The target was a CdiI immunity protein domain-containing protein from Pantoea.

Target sequence: MQKFHFLDQLIFGYFNQDADIINDGEDTIEGIVRLFKKSAPDWMLNDLVEEVDDFISAYDGNVEKEFRKRYGFDFAPELWETTAHEFLMTVRQISSEK

Starting antibody Fv, numbered sequentially along each chain: VH: QVQLVQSGAEVKKPGSSVKVSCKASGGSLGNSYISWVRQAPGQGLEWMGWININYGDTNYAQKFQGRVIITADESSNTAYMELNSLKSEDTAVYYCAKNDLTQRGRGGWSYSGYFNIWGQGTMVTVSS VL: DIVLTQTPLSLPVSLGDQASISCRSSQSLLDFFGNNYLHWYLQKPGQSPKLLIYKVSNRASGVPDRFSGSGSGTDFTLKISRVEAEDLGVYFCSQRDYYAQFTFGAGTKLELK

In silico complex, binder last:
Amino acid sequence: MQKFHFLDQLIFGYFNQDADIINDGEDTIEGIVRLFKKSAPDWMLNDLVEEVDDFISAYDGNVEKEFRKRYGFDFAPELWETTAHEFLMTVRQISSEK
Amino acid sequence: QVQLVQSGAEVKKPGSSVKVSCKASGGSLGNSYISWVRQAPGQGLEWMGWININYGDTNYAQKFQGRVIITADESSNTAYMELNSLKSEDTAVYYCAKNDLTQRGRGGWSYSGYFNIWGQGTMVTVSS
Amino acid sequence: DIVLTQTPLSLPVSLGDQASISCRSSQSLLDFFGNNYLHWYLQKPGQSPKLLIYKVSNRASGVPDRFSGSGSGTDFTLKISRVEAEDLGVYFCSQRDYYAQFTFGAGTKLELK
Repeated sequence: MQKFHFLDQLIFGYFNQDADIINDGEDTIEGIVRLFKKSAPDWMLNDLVEEVDDFISAYDGNVEKEFRKRYGFDFAPELWETTAHEFLMTVRQISSEK
Repeated sequence: QVQLVQSGAEVKKPGSSVKVSCKASGGSLGNSYISWVRQAPGQGLEWMGWININYGDTNYAQKFQGRVIITADESSNTAYMELNSLKSEDTAVYYCAKNDLTQRGRGGWSYSGYFNIWGQGTMVTVSS
Repeated sequence: DIVLTQTPLSLPVSLGDQASISCRSSQSLLDFFGNNYLHWYLQKPGQSPKLLIYKVSNRASGVPDRFSGSGSGTDFTLKISRVEAEDLGVYFCSQRDYYAQFTFGAGTKLELK
């Protein structure tokens, strides 16, 4: 059973170095997340928000380390001048509303 | 370009441990993942684990969990792999390998899912 | 664990032949967005592996255009249009999964008849 299924798809698919079809001129975290949002139905975005909340809750006190362990090859927040927590909150915000 | 230079061949007895070093030259190991991959004589490649150089986080293949310890010393630009409780089937060439860091447009960087730079290999022979 | 199965394990050729090497994955490597994270390495005798093809079909820097890769999902192929002496060695496919675990195929030895 996959935990964080849609968060995985966002990060592995949209932040991978060679994700040609979604790199359509977007080179910021916010821009890339908005591209994902455009392709996702509301139910998927709602599930993604729950996954973000679950990730933060599950790894309270260790979010940066556990995020890096799972996603660090595709997305290293420090190389984007941000943190895993800030990234997750951005994903949550954009996915929650227009 | 970074080159990875490994320590020399070792002959070990069963039950002992080995620690192989992997030193970067021509650049820094900073912002790197270093993996260890082994190859028994006449056999294929077997991934053992990686280390995130900046943070020291590790991930090990299940087969080696509990026997392998991967470490790094960023100040000496060197990664290490220690394999404990050696058996004859651990006889192999041990490679260190680095994932490429590539720019994603203008906004950031990510690591490849492939190894673009490999050390020369270190033969470890386990025999009584 | 994702298992990569290569066929053949040994491929004897004459120089100038076309060669074809298969890699089959136990699970689809196709992600939600249509990407496949399957890579090929060449290990020449006495040398470390070197990256040859990444993401199915992209040649690494300095790799001649006689090498091509194709496939999707579970079935992938590496082709050499005209084998040269420097192409001899062992070819490995590889992948990285969602858990940042890496696996390799067992290898295909390209050798002279």

All structures, and all verdicts on whether binding rose, fell or held, were computed rather than measured.

Round 1 changed heavy-chain glycine 108 to lysine and serine 110 to glutamine, both in CDR-H3. Gly108 had grazed target Leu79 and Trp80, while Ser110 had touched target Asp74 and hydrogen-bonded to the Gln17 backbone. Predicted affinity held steady, so the starting design remained the parent. Lys108 rested against Trp80 and Gln110 added target Asn16, but a lost backbone bond between heavy-chain Tyr111 and target Phe73 may have offset these gains.

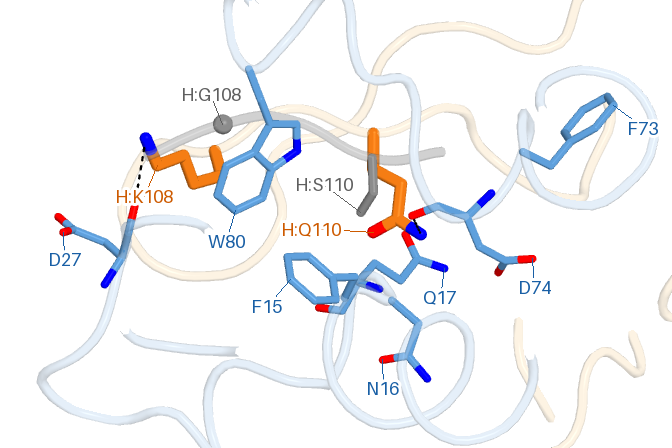
Heavy-chain glycine 108 to lysine and serine 110 to glutamine (old gray, new orange), with target Gln17, Asp74 and Trp80 in blue. Only one of the repeated predictions is pictured each time, with dashes for its possible hydrogen bonds; the description keeps to bonds found in a majority of the models.

Round 2 mutated heavy-chain tyrosine 33 to glycine and serine 110 to threonine. Tyr33, in CDR-H1, had lain against target Gly72 and Phe73, and Ser110 beside Gln17 and Asp74. The variant was predicted to bind far more weakly. It could not be placed reliably on the target, so either the missing ring or threonine's branching could have been responsible.

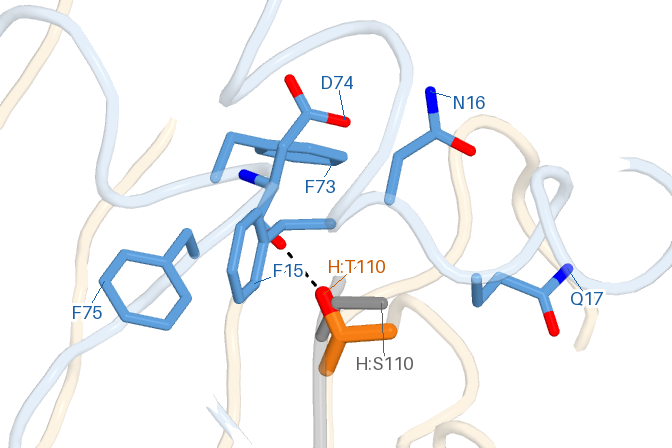
Heavy-chain serine 110 to threonine, with target Gln17, Phe73 and Asp74.

Round 3 combined heavy-chain tryptophan 50 to tyrosine and glycine 108 to serine with light-chain aspartate 31 to tyrosine. Trp50 had contacted target Phe73, Gly108 had skimmed Leu79 and Trp80, and Asp31 had brushed Phe12 and Gly13. The set was computed to be neutral. Tyr50 still met Phe73, suggesting that a smaller aromatic sufficed. Ser108 reached Trp80, and Tyr31 found no lasting partner.

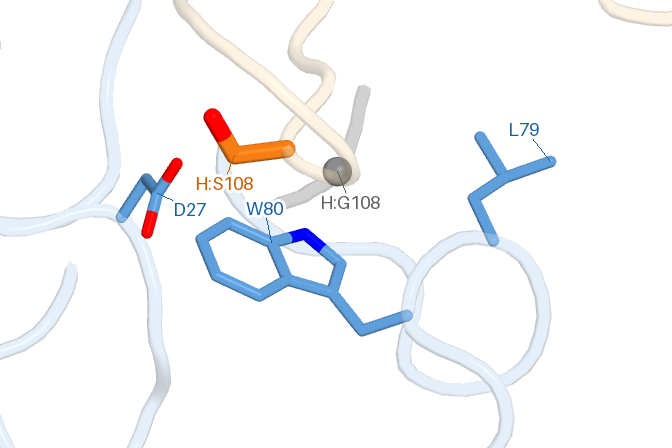
Heavy-chain glycine 108 to serine, near target Leu79 and Trp80.

Round 4 made heavy-chain aspartate 57 to asparagine and light-chain tyrosine 54 to phenylalanine. Asp57, in CDR-H2, had touched target Lys65 and formed a salt bridge with Arg68, whereas framework Tyr54 had no stable contact. Predicted affinity fell. Neither new residue engaged the target, and the likeliest cost was the negative charge that had complemented this basic patch.

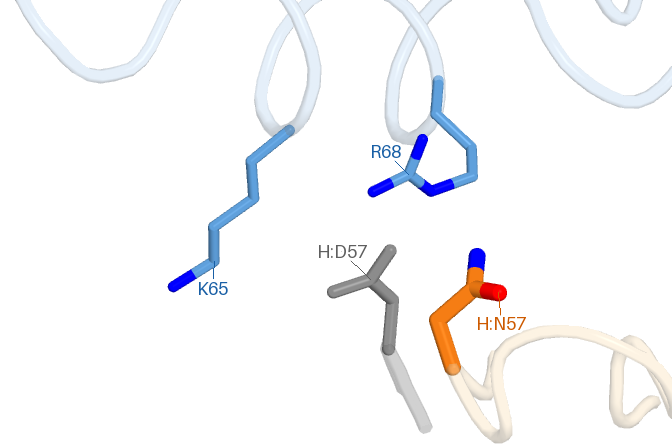
Heavy-chain aspartate 57 to asparagine, with target Lys65 and Arg68.

Round 5 changed heavy-chain arginine 104 to tryptophan and serine 112 to histidine. Arg104 had hydrogen-bonded to target Asn23 and the backbone from Tyr14 to Asn16, also lying against Gln17 and Trp80. Ser112 had just reached Gln17 and Phe73. The variant matched the parent in silico. His112 stayed peripheral, while Trp104 covered target Phe15 through Gln17, Ala19 and Trp80, perhaps replacing hydrogen bonds with buried surface.

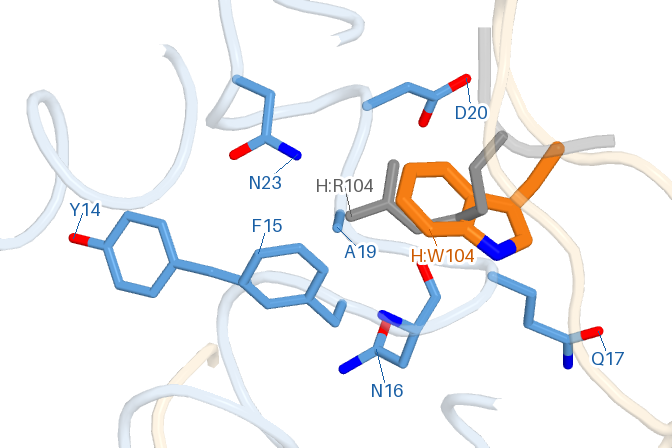
Heavy-chain arginine 104 to tryptophan, with target Phe15, Asn16, Gln17 and Asn23.

Round 6 paired heavy-chain aspartate 57 to tyrosine with light-chain lysine 55 to phenylalanine. Asp57 had bridged to target Arg68, and Lys55, in CDR-L2, had bonded to the Asp18 backbone. The pair was expected to reduce affinity. Tyr57 lay along target Arg68 and Lys69, and Phe55 against Gln17, but this packing apparently could not replace the polar interactions.

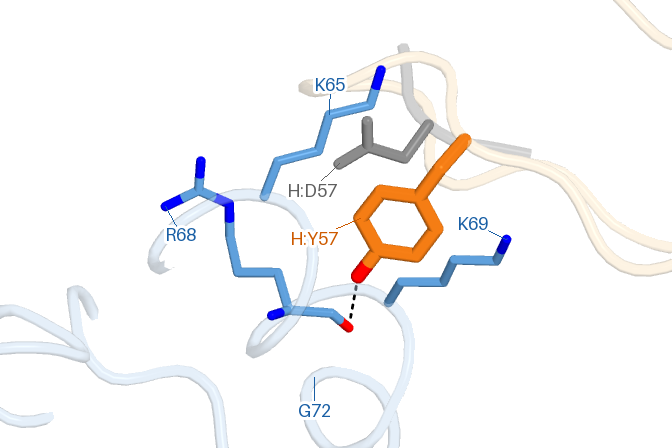
Heavy-chain aspartate 57 to tyrosine, beside target Arg68 and Lys69.

Round 7 tried heavy-chain threonine 102 to valine and glycine 107 to arginine. Thr102 had hydrogen-bonded to target Gln17, and Gly107 had grazed Asp27 and Trp80. Predicted binding was essentially unchanged. Arg107 made only glancing contacts, and Val102 still touched Gln17, suggesting that the hydroxyl was dispensable.

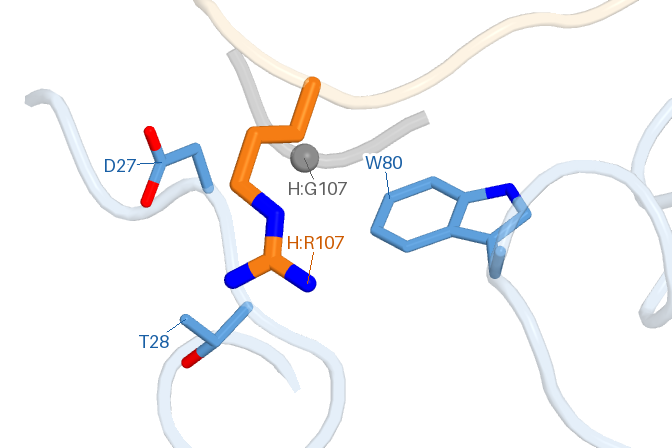
Heavy-chain glycine 107 to arginine, near target Asp27, Thr28 and Trp80.

Round 8 mutated heavy-chain arginine 104 to glycine and light-chain lysine 55 to serine. Arg104 had bonded to the target backbone around Phe15, and Lys55 to that of Asp18. The computed effect was neutral. Gly104 merely brushed target Gln17, as Ser55 did Asp18. The contacts did not explain why so much could be removed so cheaply.

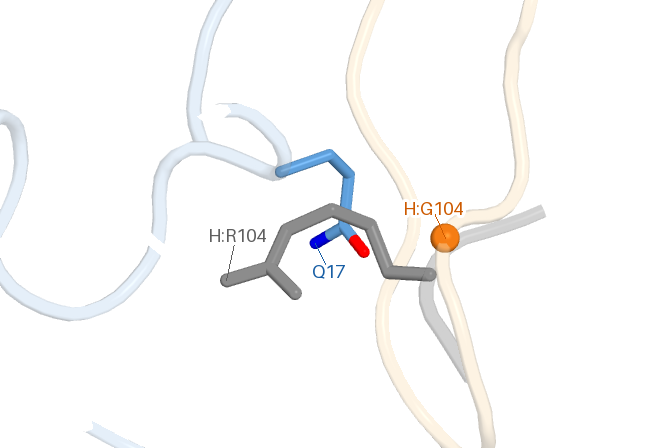
Heavy-chain arginine 104 to glycine near target Gln17, with the old binder overlaid on the new pose.

Round 9 changed heavy-chain threonine 102 to isoleucine, serine 110 to asparagine and glycine 113 to aspartate. Thr102 and Ser110 had both bonded to target Gln17, while Gly113 had no regular partner. This design was predicted to bind more tightly and became the parent.

Ile102 stayed against Gln17, Asp113 made light contact, and Asn110 bonded to the backbones of target Phe15 and Asp74. An amide can both donate and accept hydrogen bonds, which may have suited it to linking these segments. Heavy-chain Trp109 also gained a backbone bond to target Leu79 as Tyr111 released target Phe73, suggesting a loop shift that no single mutation could be credited with.

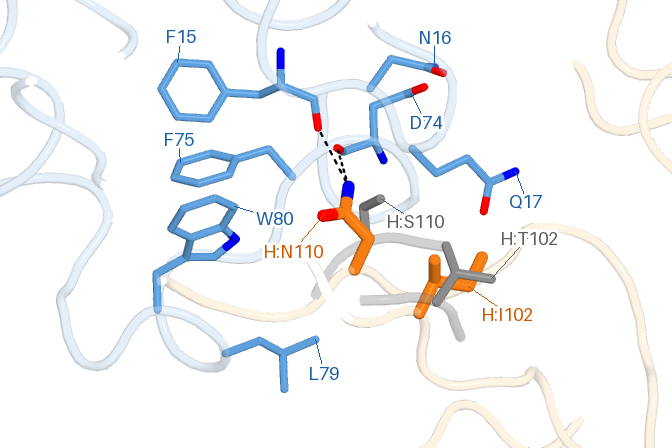
Heavy-chain serine 110 to asparagine and threonine 102 to isoleucine, with target Phe15, Gln17 and Asp74.

Round 10 made heavy-chain arginine 106 to glutamate and glycine 108 to lysine. Arg106 had held target Asp27 through a salt bridge and a backbone bond, and Gly108 had skimmed Asp27, Leu79 and Trp80. Predicted affinity rose, and both mutations were carried forward.

Glu106 hardly met Asp27, but Lys108 lay against it and Trp80, and heavy-chain Asn110 gained a bond to Trp80. Lysine had brought no net gain in round 1, so any benefit probably depended on its neighbors, perhaps through relocating the loop's positive charge.

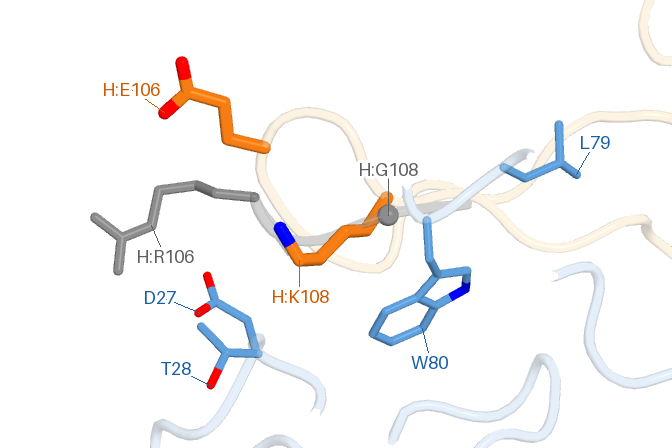
Heavy-chain arginine 106 to glutamate and glycine 108 to lysine, with target Asp27 and Trp80.

Round 11 combined heavy-chain asparagine 110 to threonine with light-chain phenylalanine 33 to isoleucine. Asn110 had bonded to target Phe15, Asp74 and Trp80, and Phe33, in CDR-L1, had covered Gly13 and Tyr14. The variant greatly underperformed the parent in silico. Thr110 only touched Asp74, and Ile33 only Gly13. Losing the amide's bonds was a plausible cause, and threonine had also featured in round 2, though neither round isolated it.

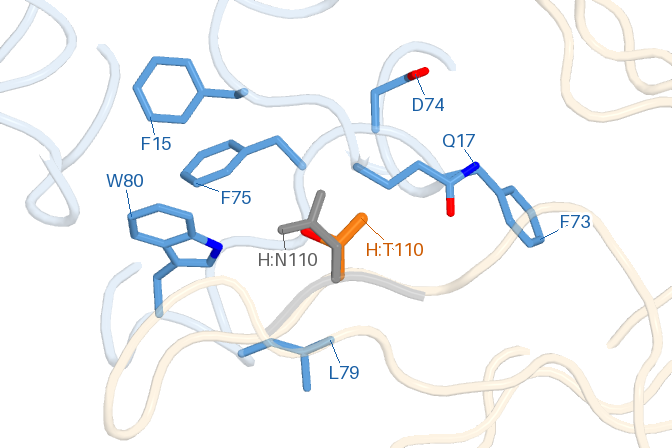
Heavy-chain asparagine 110 to threonine, with target Phe15, Asp74 and Trp80.

Round 12 tried heavy-chain serine 112 to valine and light-chain phenylalanine 32 to valine. Ser112 had grazed target Gln17 and Phe73, while Phe32 had no persistent contact in this parent. Predicted affinity stayed level. The valines were equally uninvolved, consistent with tolerant positions at the rim.

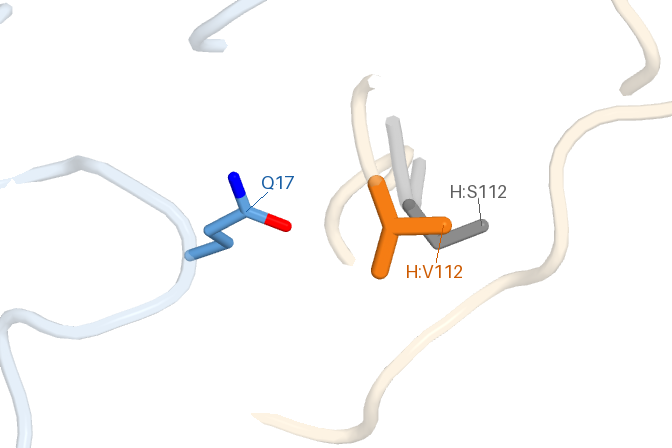
Heavy-chain serine 112 to valine, near target Gln17.

Round 13 changed heavy-chain tryptophan 109 to aspartate and light-chain tyrosine 98 to glutamate. Trp109 had rested on target Leu79, its backbone bonding to Leu79 and Trp80, and Tyr98, in CDR-L3, had met Phe12. The pair was computed to be strongly unfavorable. Asp109 touched Leu79 without those bonds, and Glu98 left Phe12, only brushing target Arg70. Carboxylates are costly to bury and probably suited these hydrophobic surfaces poorly.

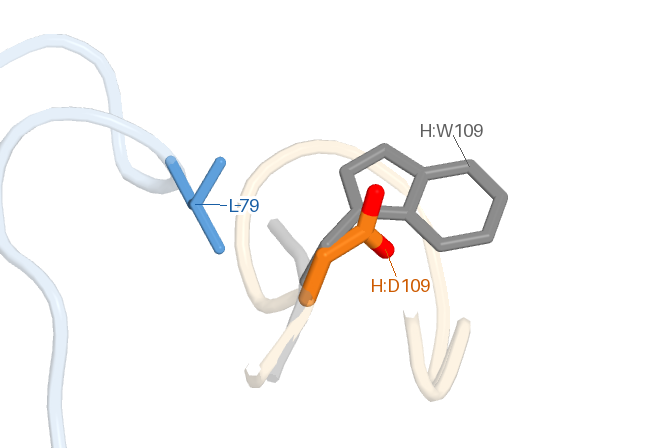
Heavy-chain tryptophan 109 to aspartate, beside target Leu79.

Round 14 joined heavy-chain tyrosine 55 to serine with light-chain phenylalanine 33 to leucine and tyrosine 37 to arginine. Tyr55 had contacted target Arg68 and Glu78, Phe33 had covered Gly13 and Tyr14, and Tyr37 had met Gln17. Modelled binding resembled the parent's. Ser55 kept only Arg68 and Arg37 disengaged, but Leu33 spread over target Gly13, Asp18, Ala19 and Ile22, possibly compensating.

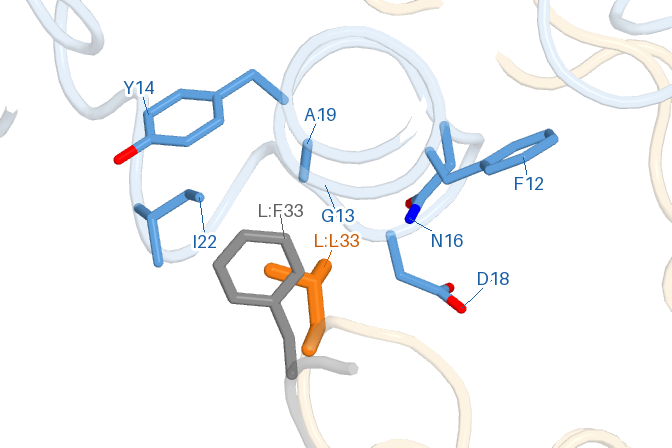
Light-chain phenylalanine 33 to leucine, with target Gly13, Tyr14, Ala19 and Ile22.

Round 15 mutated heavy-chain arginine 104 to valine and light-chain alanine 100 to proline. Arg104 had touched target Trp80 and bonded to the Phe15 and Asn16 backbones, and Ala100 had contacted Phe73. The mutations were expected to enhance affinity, and both entered the parent.

Val104 nestled against target Gln17 and Trp80, while Pro100 had no steady partner. Heavy-chain Tyr33 and Asn110 gained bonds to the backbones of target Phe73 and Asn16, respectively. Since variants with tryptophan or glycine at 104 had been neutral, arginine seemed unnecessary. The gain could have come from valine's compact fit or from proline stiffening CDR-L3.

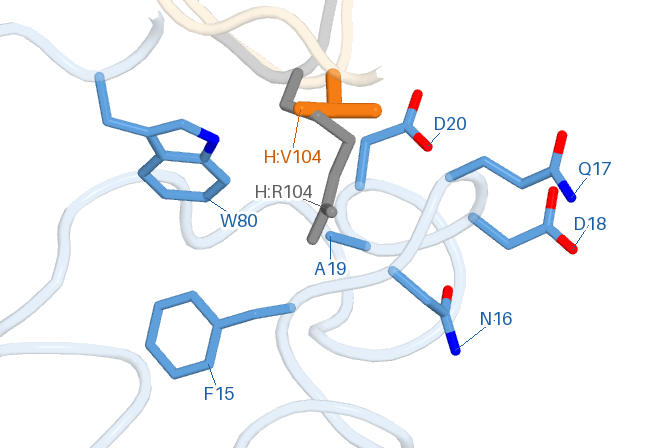
Heavy-chain arginine 104 to valine, with target Asn16, Gln17 and Trp80.

Round 16 made heavy-chain asparagine 31 to valine and glycine 105 to asparagine. Asn31 had touched target Leu79, and Gly105 had skimmed Asp27. Predicted affinity fell sharply. Val31 kept Leu79, and Asn105 met Asp27 and bonded to the target Glu26 backbone, yet heavy-chain Tyr33, Glu106 and Trp109 all lost hydrogen bonds. Glycine may have permitted a loop shape that asparagine disturbed, although valine could have contributed.

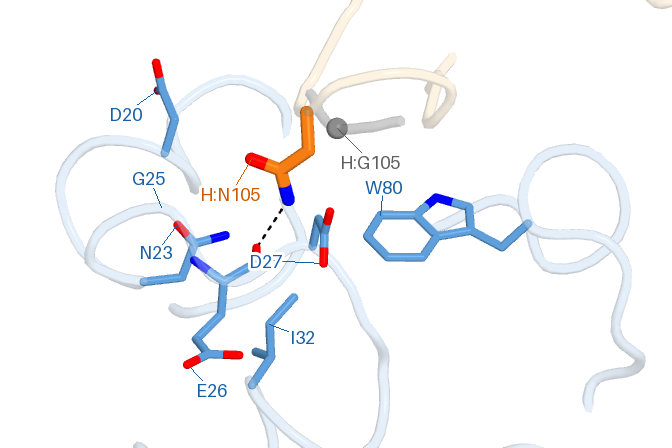
Heavy-chain glycine 105 to asparagine, near target Glu26 and Asp27.

Round 17 changed heavy-chain tyrosine 111 to histidine and light-chain phenylalanine 33 to tyrosine. Tyr111 had spanned target Phe73, Ala76 and Leu79, and Phe33 had covered Gly13, Tyr14 and Ile22. The variant performed like the parent in silico and was not adopted. His111 retained only Leu79, and the new Tyr33 only Gly13. Light-chain Pro100 reached Phe73, but the contacts did not fully explain the tolerance.

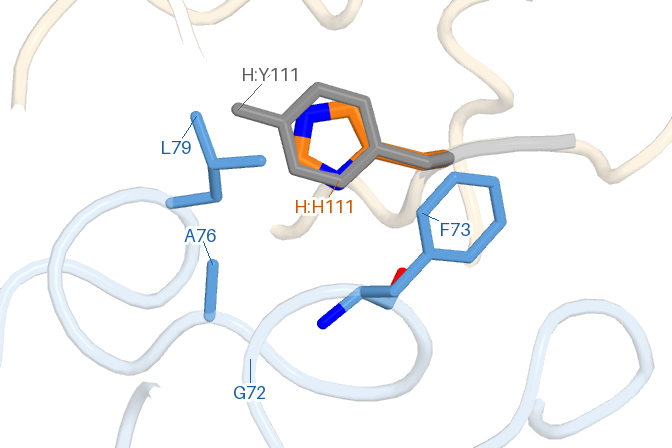
Heavy-chain tyrosine 111 to histidine, with target Phe73, Ala76 and Leu79.

The best design overall came from round 15 and was predicted to bind far more tightly than the start, with a confidently modelled interface. It carried heavy-chain Ile102, Val104, Glu106, Lys108, Asn110 and Asp113, plus light-chain Pro100.

Final sequence: VH: QVQLVQSGAEVKKPGSSVKVSCKASGGSLGNSYISWVRQAPGQGLEWMGWININYGDTNYAQKFQGRVIITADESSNTAYMELNSLKSEDTAVYYCAKNDLIQVGEGKWNYSDYFNIWGQGTMVTVSS VL: DIVLTQTPLSLPVSLGDQASISCRSSQSLLDFFGNNYLHWYLQKPGQSPKLLIYKVSNRASGVPDRFSGSGSGTDFTLKISRVEAEDLGVYFCSQRDYYPQFTFGAGTKLELK

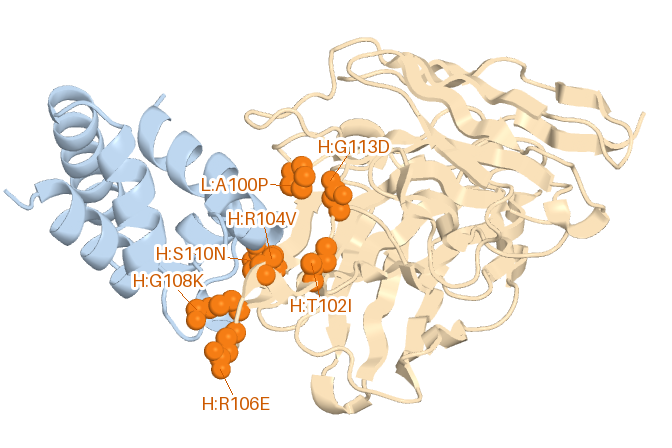
The final complex, with the target pale blue, the binder pale orange and the mutated side chains as orange spheres.

Taken together, the predictions favored a CDR-H3 fitted against target Gln17, Leu79 and Trp80. On the heavy chain, that meant a hydrogen-bonding amide at 110, tryptophan at 109, aliphatic side chains at 102 and 104, and Lys108 together with Glu106. They also favored aromatics around target Phe73, including heavy-chain positions 33 and 50, and an acid at heavy-chain 57 facing target Arg68. The best design's light chain supplied rings at 33 and 98 for the surface from target Phe12 to Tyr14, with Lys55 and Arg96 opposite target Asp18 and Asp74, although Lys55 appeared replaceable by serine.

The predictions disfavored variants with threonine at heavy-chain 110, acids at heavy-chain 109 and light-chain 98, or the loss of heavy-chain Tyr33, Asp57 or Gly105. Each of these came with another mutation, so its individual cost remained an inference.